# Redesigning an antibody Fv against an Eubacteriales glycosyltransferase

The target is a glycosyltransferase from Eubacteriales, possibly one domain of it: MTNKEKNFASAVVYIHNAENRVEIFLTTIMEVMEENFEHSEIICVNDSSDDNSLNLIKKVSVLASTTSISVINMSYFHGLELSMNAGVDMSIGDFVFEFDNTYVSASKDGV

The starting antibody Fv, with each chain numbered sequentially: VH: QVQLQQSGAELMNPGASVKISCKSTGYTSTKYKVEWVKQRPGHGLEWMGEIWPLVDVTNHNEKFKGKAIFTADASSNTAYMELSSLTSEDSAVYYCARTDFPRGRYLKYWGQGTLVTVSA VL: DVLMTQTPLSLPVSLGDQASISCRSSQTLEGIFGEYFIEWYLQKPGQSPKLLIYKLSNRASGVPDRVSGSGSGTDFTLKISRVEAEDLGVYYCFQALLKPSTFGGGTKLEIK

A model of the two together, with the target as the first chain:
Amino acid sequence: MTNKEKNFASAVVYIHNAENRVEIFLTTIMEVMEENFEHSEIICVNDSSDDNSLNLIKKVSVLASTTSISVINMSYFHGLELSMNAGVDMSIGDFVFEFDNTYVSASKDGV
Amino acid sequence: QVQLQQSGAELMNPGASVKISCKSTGYTSTKYKVEWVKQRPGHGLEWMGEIWPLVDVTNHNEKFKGKAIFTADASSNTAYMELSSLTSEDSAVYYCARTDFPRGRYLKYWGQGTLVTVSA
Amino acid sequence: DVLMTQTPLSLPVSLGDQASISCRSSQTLEGIFGEYFIEWYLQKPGQSPKLLIYKLSNRASGVPDRVSGSGSGTDFTLKISRVEAEDLGVYYCFQALLKPSTFGGGTKLEIK
């Protein structure tokens, strides 16, 4: 028996040059959102990646079934804080979850 | 129930190419990956790479870039791996394994293995 | 690439003994939700590998509860509380957090 949260949830995800992990990041978030929420969205904030990140985001997005996926492309590198603010501003959820991939770049800033 | 059937053993000359098939039965979803694993005689398992047909994504272990090509045919539920420019180092058993999204991130279903022998 | 180091390489036991196999990763395997992306596989002679444990401690269907996984950070353990003949073979740990995914070198569980 599935007991899903009925309030809308938004996941805001920071992406910068994450081609080696964005597939795993997004599919993990999709899995959790679709398992736990009846209504959800994922907003990917692409902070001017120059690797394969954006292409992978677009390709992986076809896996979503009940969550919607949007991409915000920052026109130049803004860094985590400004990029996440842009993503949160575009979110429509009653709950907003913020995710970053700083595991590669920041030891103390885990989610 | 999902089952994976691989093509039969191959005896190959050096420099040739071989294409190994992995046919899936019992599938109810198109959201799957096929992953390929190499095992040389007396050695451990080595992840070669993967293909996600629906997503049109492949990932390679760097060691196998240029050696292995992954393809899939949705109409026959069959994935393929082609090995090129064969050498004795390519003599191994090759397994296919399948994971299903969303709850199949682990290698739940395995083929029976395909032995490739490259003559010295 | 994430290096997965298993110890011991060979683990001789008597039936009924407890067995403990260690796997150490070169990087944390903790995902964004605090889950650990480590899996354990058993390969019996002449057979394909079979999934035992996923996401650190979850047993796959049909795996007896005498088989358990644990750990944190970079240190992981597979335990078999009372070894039976069906448990013999080679055990592999596997990380699925970062591409390329990588296997440990294997641990052969065998009768003394």
């Amino acid at each position: 028996m599935t007991n899903k949260e009925k309030n809308f949830a938004s996941a805001v995800v920071y992406i910068h040059n994450a081609e080696n992990r964005v597939e795993i990041f997004l599919t993990t978030i999709m899995e959790v959102m679709e398992e736990n929420f009846e209504h959800s969205e994922i907003i990917c904030v692409n902070d001017s990646s120059d690797d394969n990140s954006l292409n992978l985001i677009k390709k992986v997005s076809v896996l979503a079934s009940t969550t919607s996926i949007s991409v915000i492309n920052m026109s130049y590198f803004h860094g985590l804080e400004l990029s996440m603010n842009a993503g949160v501003d575009m979110s429509i959820g009653d709950f907003v979850f913020e995710f970053d991939n700083t595991y590669v770049s920041a030891s103390k800033d885990g989610v | 129930q999902v089952q994976l059937q691989q093509s039969g053993a191959e005896l190959m000359n050096p420099g040739a190419s071989v294409k190994i098939s992995c046919k899936s039965t019992g599938y109810t979803s198109t959201k799957y990956k096929v992953e390929w694993v190499k095992q040389r005689p007396g050695h451990g398992l080595e992840w070669m790479g993967e293909i996600w047909p629906l997503v049109d994504v492949t990932n390679h272990n760097e060691k196998f870039k240029g050696k292995a090509i992954f393809t899939a045919d949705a109409s026959s539920n069959t994935a393929y791996m082609e090995l090129s420019s064969l050498t004795s180092e390519d003599s191994a058993v090759y397994y296919c394994a399948r994971t299903d999204f969303p709850r199949g991130r682990y290698l739940k279903y395995w083929g029976q293995g395909t032995l490739v022998t490259v003559s010295a | 690439d994430v290096l997965m180091t298993q110890t011991p390489l060979s683990l001789p036991v008597s039936l009924g003994d407890q067995a403990s196999i260690s796997c150490r990763s070169s990087q944390t395997l903790e995902g964004i939700f605090g889950e650990y992306f480590i899996e354990w596989y058993l390969q019996k002679p002449g057979q394909s590998p079979k999934l035992l444990i996923y996401k650190l401690s979850n047993r796959a269907s049909g795996v007896p509860d005498r088989v358990s996984g644990s750990g944190s950070g970079t240190d992981f353990t597979l335990k078999i509380s009372r070894v039976e003949a069906e448990d013999l073979g080679v055990y592999y740990c596997f990380q699925a957090l970062l591409k390329p995914s990588t296997f440990g070198g294997g641990t052969k569980l065998e009768i003394k």

Every structure and every binding effect described here is computed; none has been measured in a laboratory.

## Light-chain F33Y

The first candidate carries the light-chain substitution F33Y in CDR-L1, and it ranks far worse than the starting design, which remains the template. In the template, light-chain Phe33 lies against target Thr28, Ile29, Val32 and Phe99. With Tyr33 the model no longer places the antibody reliably, so no new contacts can be read. A likely reason is that the added hydroxyl is poorly suited to these largely nonpolar surroundings.

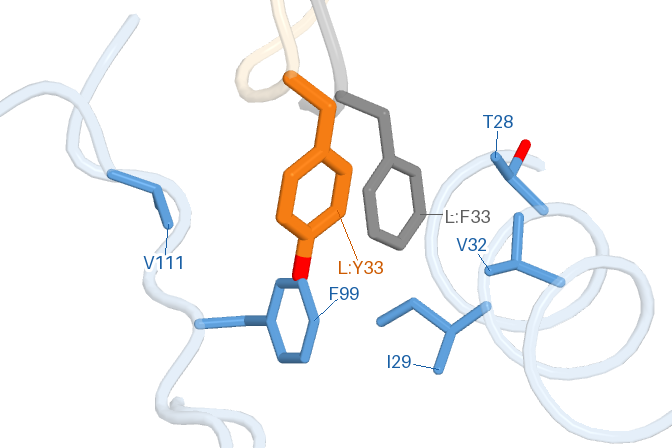
Light-chain F33Y laid onto the earlier pose, with the old side chain in gray, the new one in orange and target residues, including Thr28, Ile29, Val32 and Phe99, in blue. Dashes in these pictures mark polar contacts in a single prediction; the discussion ignores those that don't recur across predictions.

## Heavy-chain R103L + light-chain F33A

This candidate joins R103L in CDR-H3 to F33A in CDR-L1. Predicted affinity falls sharply, and the starting design is still the template. Heavy-chain Arg103 forms a salt bridge with target Glu35, which leucine cannot make. Alanine keeps little of the phenylalanine surface that meets Thr28, Ile29, Val32 and Phe99. The candidate has no dependable predicted pose, and because the substitutions arrive together, the loss cannot be divided between them.

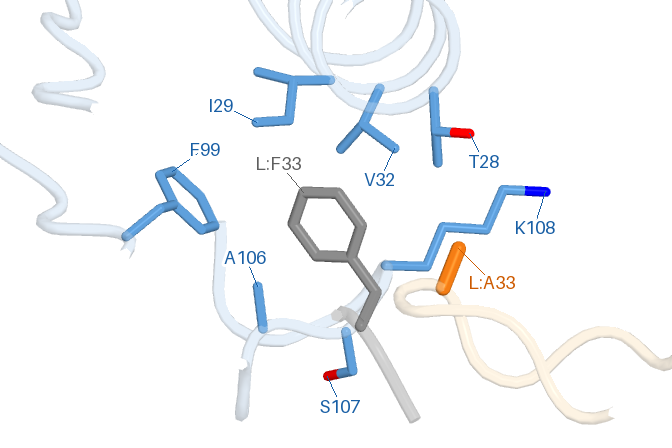
Light-chain F33A, shown with target Thr28, Ile29, Val32 and Phe99.

## Light-chain K55H

K55H, in CDR-L2, is predicted to be very harmful, so the template does not change. Light-chain Lys55 makes only marginal contact with target Glu31, and the histidine version yields no pose worth interpreting. Histidine is less reliably positive than lysine, which may matter beside an acidic residue. Still, so slight a contact does not really explain so large a drop.

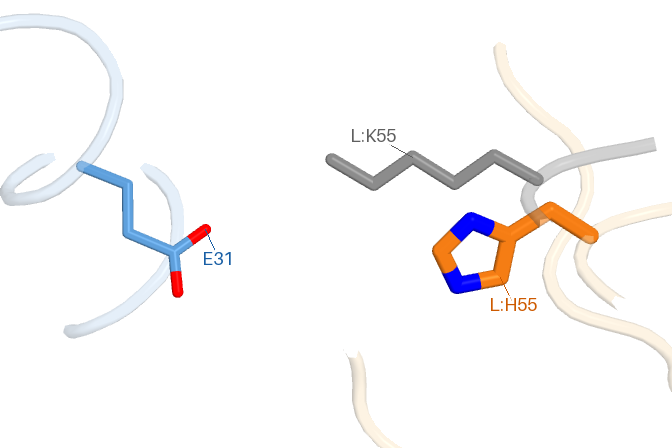
Light-chain K55H, shown with target Glu31.

## Heavy-chain F101L + light-chain L98K

One substitution in CDR-H3 and one in CDR-L3 make up this candidate, which is far inferior to the template by the score and is set aside. Heavy-chain Phe101 rests on target Thr27, Met30 and Leu63, while light-chain Leu98 sits against target Arg21. Once again the predicted placement is unreliable. Lysine would bring a positive charge towards Arg21, a plausible source of repulsion, but F101L also shrinks an aromatic contact, and nothing here separates the two effects.

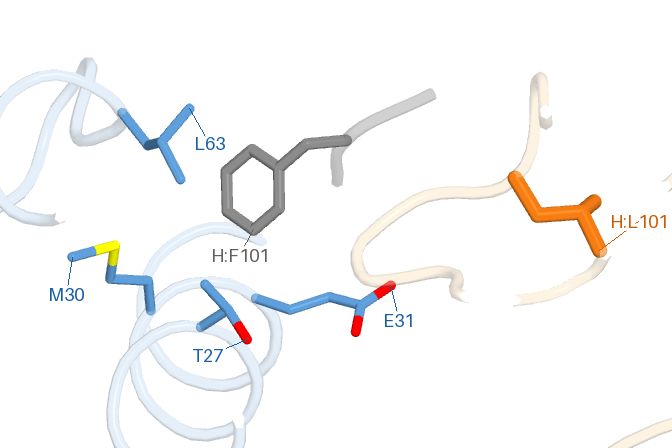
Heavy-chain F101L laid onto the earlier pose, with target Thr27, Met30, Glu31 and Leu63.

## Heavy-chain V55I + V57L

Both substitutions fall in CDR-H2, and together they rank better than the starting design; this candidate becomes the template. Heavy-chain Val55 touches target Lys59, Val60, Val62 and Leu63, and Ile55 keeps all of these but Val60. At position 57, valine lies against Leu56 and Lys59, whereas leucine is modelled against Glu23. The larger aliphatic side chains may fill the surface better, although the contact list itself does not grow and the pair leaves individual credit open.

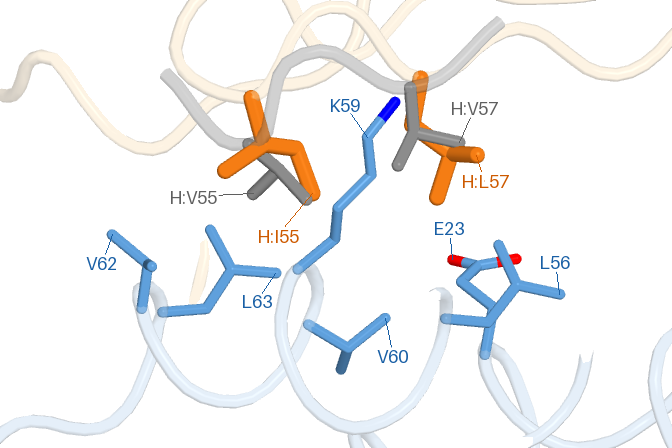
Heavy-chain V55I and V57L, shown with target Glu23, Leu56, Lys59, Val60, Val62 and Leu63.

## Heavy-chain I55W

Replacing the new Ile55 with tryptophan is expected to hurt badly, and the template keeps its isoleucine. Ile55 nestles against target Lys59, Val62 and Leu63. With Trp55 the model loses confidence in how the antibody docks. The probable problem is size: the bulky indole may not fit where isoleucine does.

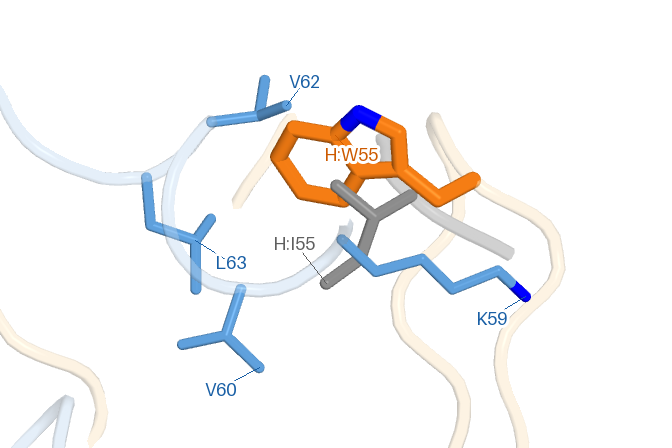
Heavy-chain I55W laid onto the earlier pose, with target Lys59, Val60, Val62 and Leu63.

## Light-chain I32P

The CDR-L1 substitution I32P is predicted to be helpful, and the candidate carrying it takes over as the template. Light-chain Ile32 contacts target Phe25, Ile29, Phe99 and Val104; Pro32 retains the first three and exchanges Val104 for Thr28. Nearby, light-chain Phe37 now reaches Thr28, Leu97 reaches Phe25 and Lys99 reaches Asn20. Proline is compact and rigid, so it may favor a loop shape that lets these neighbors engage.

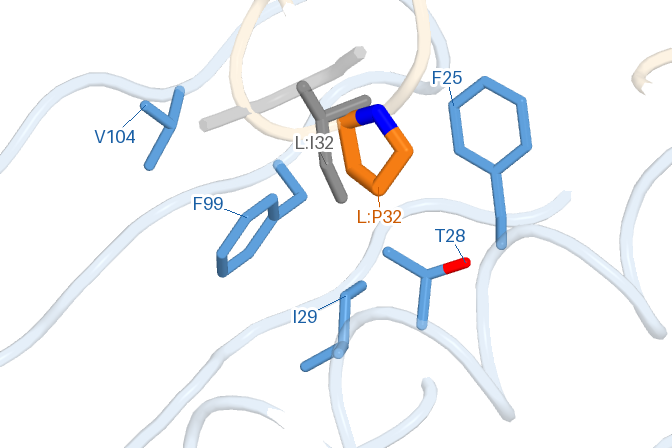
Light-chain I32P, shown with target Phe25, Thr28, Ile29, Phe99 and Val104.

## Light-chain F33L

F33L ranks worse than the template, which is retained. Unlike the tyrosine version, this one has a readable pose: Leu33 still meets target Thr28, Val32 and Phe99 but gives up Ile29. Leucine is nonpolar yet smaller than phenylalanine and lacks its flat ring, which probably accounts for the poorer fit.

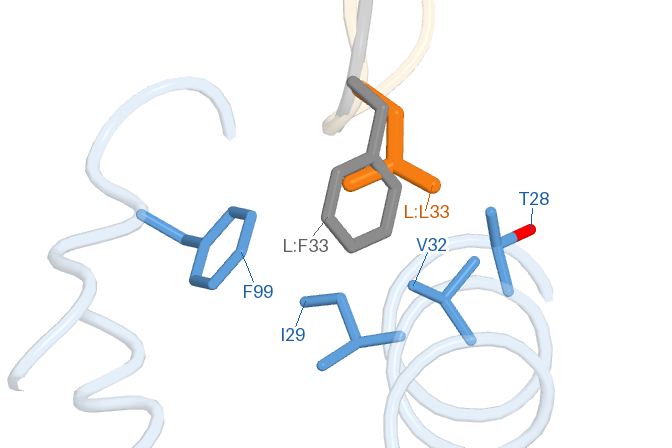
Light-chain F33L, shown with target Thr28, Ile29, Val32 and Phe99.

## Heavy-chain L57V

Returning position 57 to valine is predicted to be harmless: the candidate scores about level with the template, and Leu57 stays. Leucine touches target Glu23, Leu56 and Lys59, and valine keeps only the last two. Meanwhile heavy-chain Asp56 gains a salt bridge with Lys59, which may offset the lost contact.

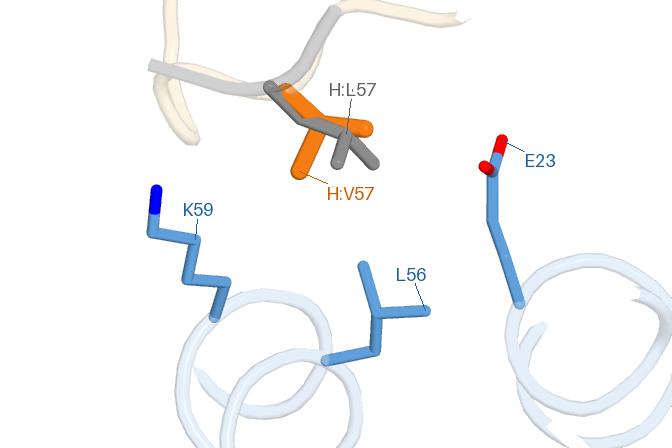
Heavy-chain L57V, shown with target Glu23, Leu56 and Lys59.

## Heavy-chain R105V + light-chain P32F

This pairing of a CDR-H3 and a CDR-L1 substitution ranks far worse, leaving the template as it was. Heavy-chain Arg105 hydrogen-bonds to target Thr27 and Thr28 and forms a salt bridge with Glu31; Val105 has no steady contact with the target. Light-chain Phe32 holds on to Phe25, Ile29 and Phe99 and picks up Asp100, but Thr28 is lost, and light-chain Phe37 lets go of Ile24 and Thr28. Either change could be responsible.

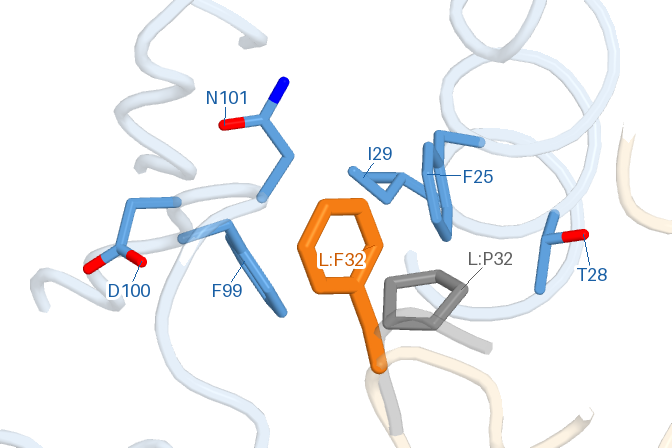
Light-chain P32F, shown with target Phe25, Thr28, Ile29, Phe99, Asp100 and Asn101.

## Heavy-chain I55Y + P102N

With tyrosine in CDR-H2 and asparagine in CDR-H3, this candidate is inferior to the template by the score and is not carried forward. Tyr55 still meets target Val62 and Leu63 but leaves Lys59. Asn102 only grazes Glu31, against which Pro102 had rested. Losses spread further: heavy-chain Lys31 releases Leu63, Trp52 releases Glu23, and the backbone hydrogen bond from Asp56 to Lys59 disappears. The two substitutions cannot be judged separately.

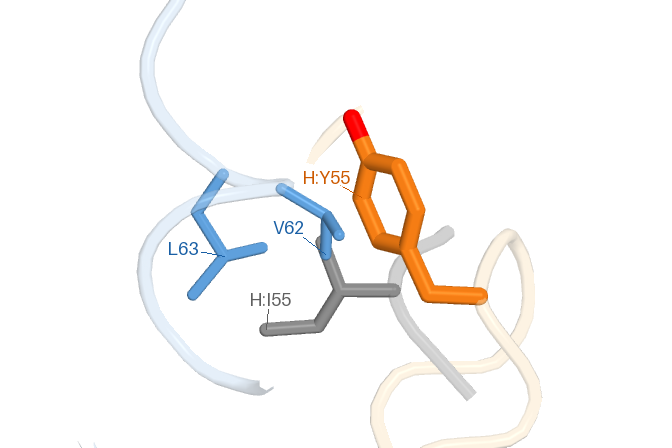
Heavy-chain I55Y, with the old binder laid onto the new pose and target Val62 and Leu63 drawn.

## Light-chain G31A

G31A, in CDR-L1, is expected to hurt, and Gly31 stays in the template. The residue itself does little, with glycine brushing target Phe25 and alanine brushing Thr28. The larger shifts are elsewhere: heavy-chain Arg105 loses its salt bridge with Glu31, heavy-chain Leu57 loses Lys59 and light-chain Phe33 loses Thr28, while heavy-chain Gly104 gains a backbone hydrogen bond to Glu31. Perhaps even one extra methyl group disturbs this tight loop.

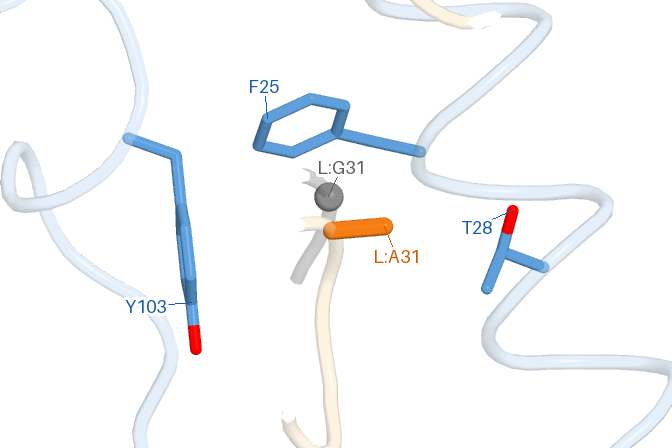
Light-chain G31A, shown with target Phe25, Thr28 and Tyr103.

## Light-chain P32F

Tested now on its own, P32F makes predicted affinity fall steeply, and Pro32 remains in the template. Phe32 still touches target Phe25, Ile29 and Phe99 and adds Val104, but it loses Thr28. Light-chain Phe37 again drops Ile24 and Thr28, and Leu97 drops Phe25. Bulk is the likely fault, with the large ring displacing its neighbors. This substitution alone is enough to cause a large loss, so the effect of R105V in the earlier pair stays unknown.

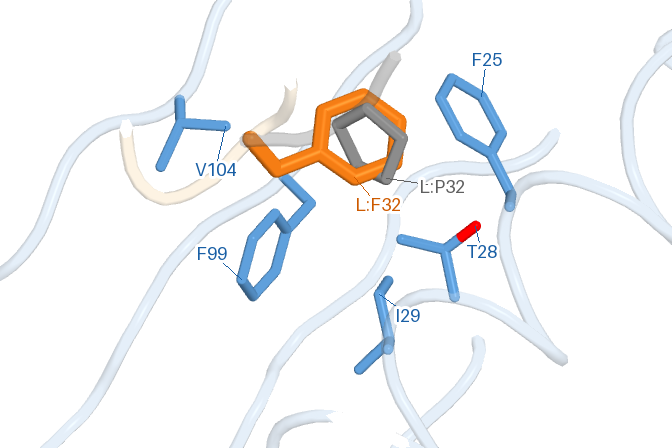
Light-chain P32F, shown with target Phe25, Thr28, Ile29, Phe99 and Val104.

## Heavy-chain R105S + light-chain K99Q

This candidate, altered in CDR-H3 and CDR-L3, ranks better and becomes the template. The contacts do not readily say why. Heavy-chain Arg105 gives up its hydrogen bonds to target Thr27 and Thr28 and its salt bridge with Glu31, and Ser105 only skims Ile24. Light-chain Gln99 keeps the backbone-to-backbone hydrogen bond with Asn20 but loses Ile24. One gain is visible, a backbone hydrogen bond from heavy-chain Gly104 to Glu31. Which substitution helps is unresolved.

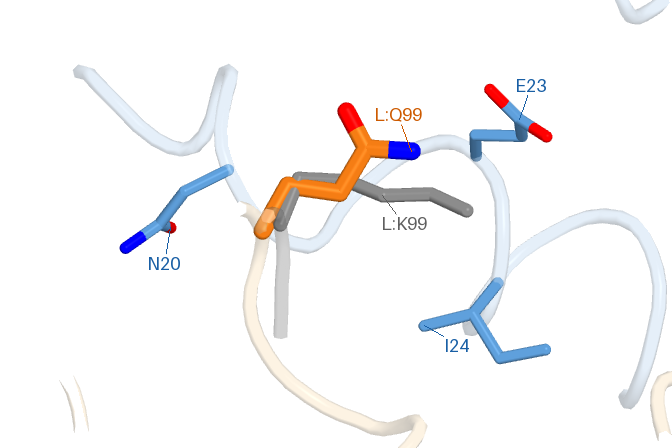
Light-chain K99Q, shown with target Asn20, Glu23 and Ile24.

## Heavy-chain G104Y

G104Y, in CDR-H3, makes next to no difference to the ranking, and the template keeps its glycine. The backbone hydrogen bond from Gly104 to target Glu31 vanishes, and Tyr104 merely skirts the same residue. That bond therefore seems to contribute little to the prediction, or else the tyrosine compensates in a way the contacts do not show.

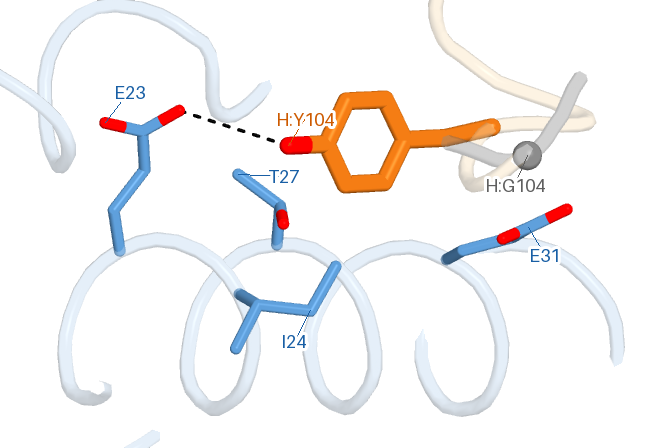
Heavy-chain G104Y, shown with target Glu23, Ile24, Thr27 and Glu31.

## Light-chain F33Y + L98I

Tyrosine returns at position 33, now alongside L98I in CDR-L3, and the candidate ranks far worse; the template stands. Phe33 contacts target Thr28, Ile29, Val32 and Phe99, and Leu98 contacts Arg21, but the altered antibody has no trustworthy pose. F33Y alone was already very harmful in the starting design, so it may well dominate here. L98I remains unjudged.

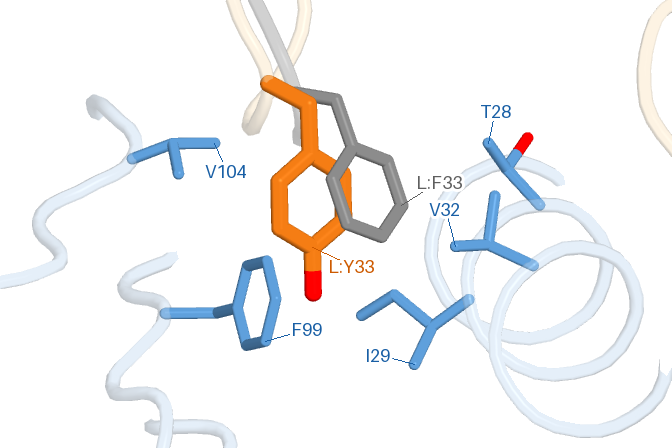
Light-chain F33Y laid onto the earlier pose, with target Thr28, Ile29, Val32, Phe99 and Val104.

## The best design

The best design overall is the candidate that introduced R105S + K99Q. It also carries heavy-chain V55I + V57L and light-chain I32P, and it ranks far better than the starting design, with a confidently predicted interface.

Final antibody Fv: VH: QVQLQQSGAELMNPGASVKISCKSTGYTSTKYKVEWVKQRPGHGLEWMGEIWPLIDLTNHNEKFKGKAIFTADASSNTAYMELSSLTSEDSAVYYCARTDFPRGSYLKYWGQGTLVTVSA VL: DVLMTQTPLSLPVSLGDQASISCRSSQTLEGPFGEYFIEWYLQKPGQSPKLLIYKLSNRASGVPDRVSGSGSGTDFTLKISRVEAEDLGVYYCFQALLQPSTFGGGTKLEIK

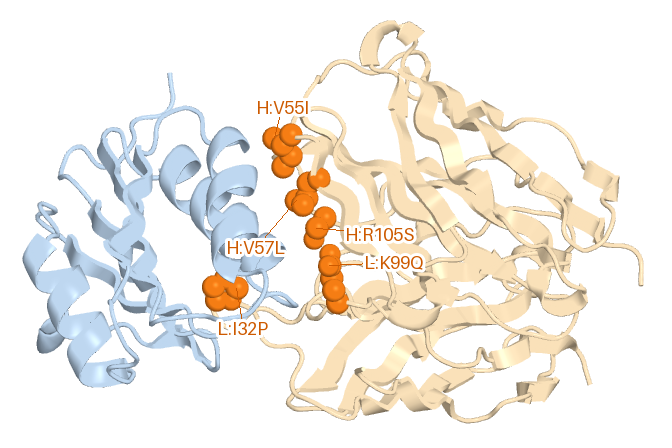
The whole final complex, with the target in pale blue, the binder in pale orange and the side chains that differ from the start as orange spheres.

## What this target wants from a binder

The predictions favor a nonpolar light-chain surface over target Phe25, Thr28, Ile29, Val32 and Phe99. Position 33 wants phenylalanine: tyrosine and leucine each lose out when tested alone. Position 32 wants something compact, with proline ahead of isoleucine and phenylalanine far behind. Position 31 prefers glycine to alanine.

On the heavy chain, position 55 suits a mid-sized aliphatic side chain against Lys59, Val62 and Leu63. Tryptophan is strongly disfavored there, and tyrosine fares poorly in a pair. Position 57 accepts valine or leucine equally well. Phe101 covers Thr27, Met30 and Leu63, though its replacement was tested only in combination. Lys33 and Asn59 were never varied, but their polar contacts with Glu23 are sensible ones to keep.

Contact counts alone are a poor guide. Arg105 can give way to serine, at least alongside K99Q, despite its many contacts, while light-chain Lys55 appears important despite having almost none. The main things to avoid are added polarity at light-chain position 33 and excess bulk at light-chain position 32 or heavy-chain position 55.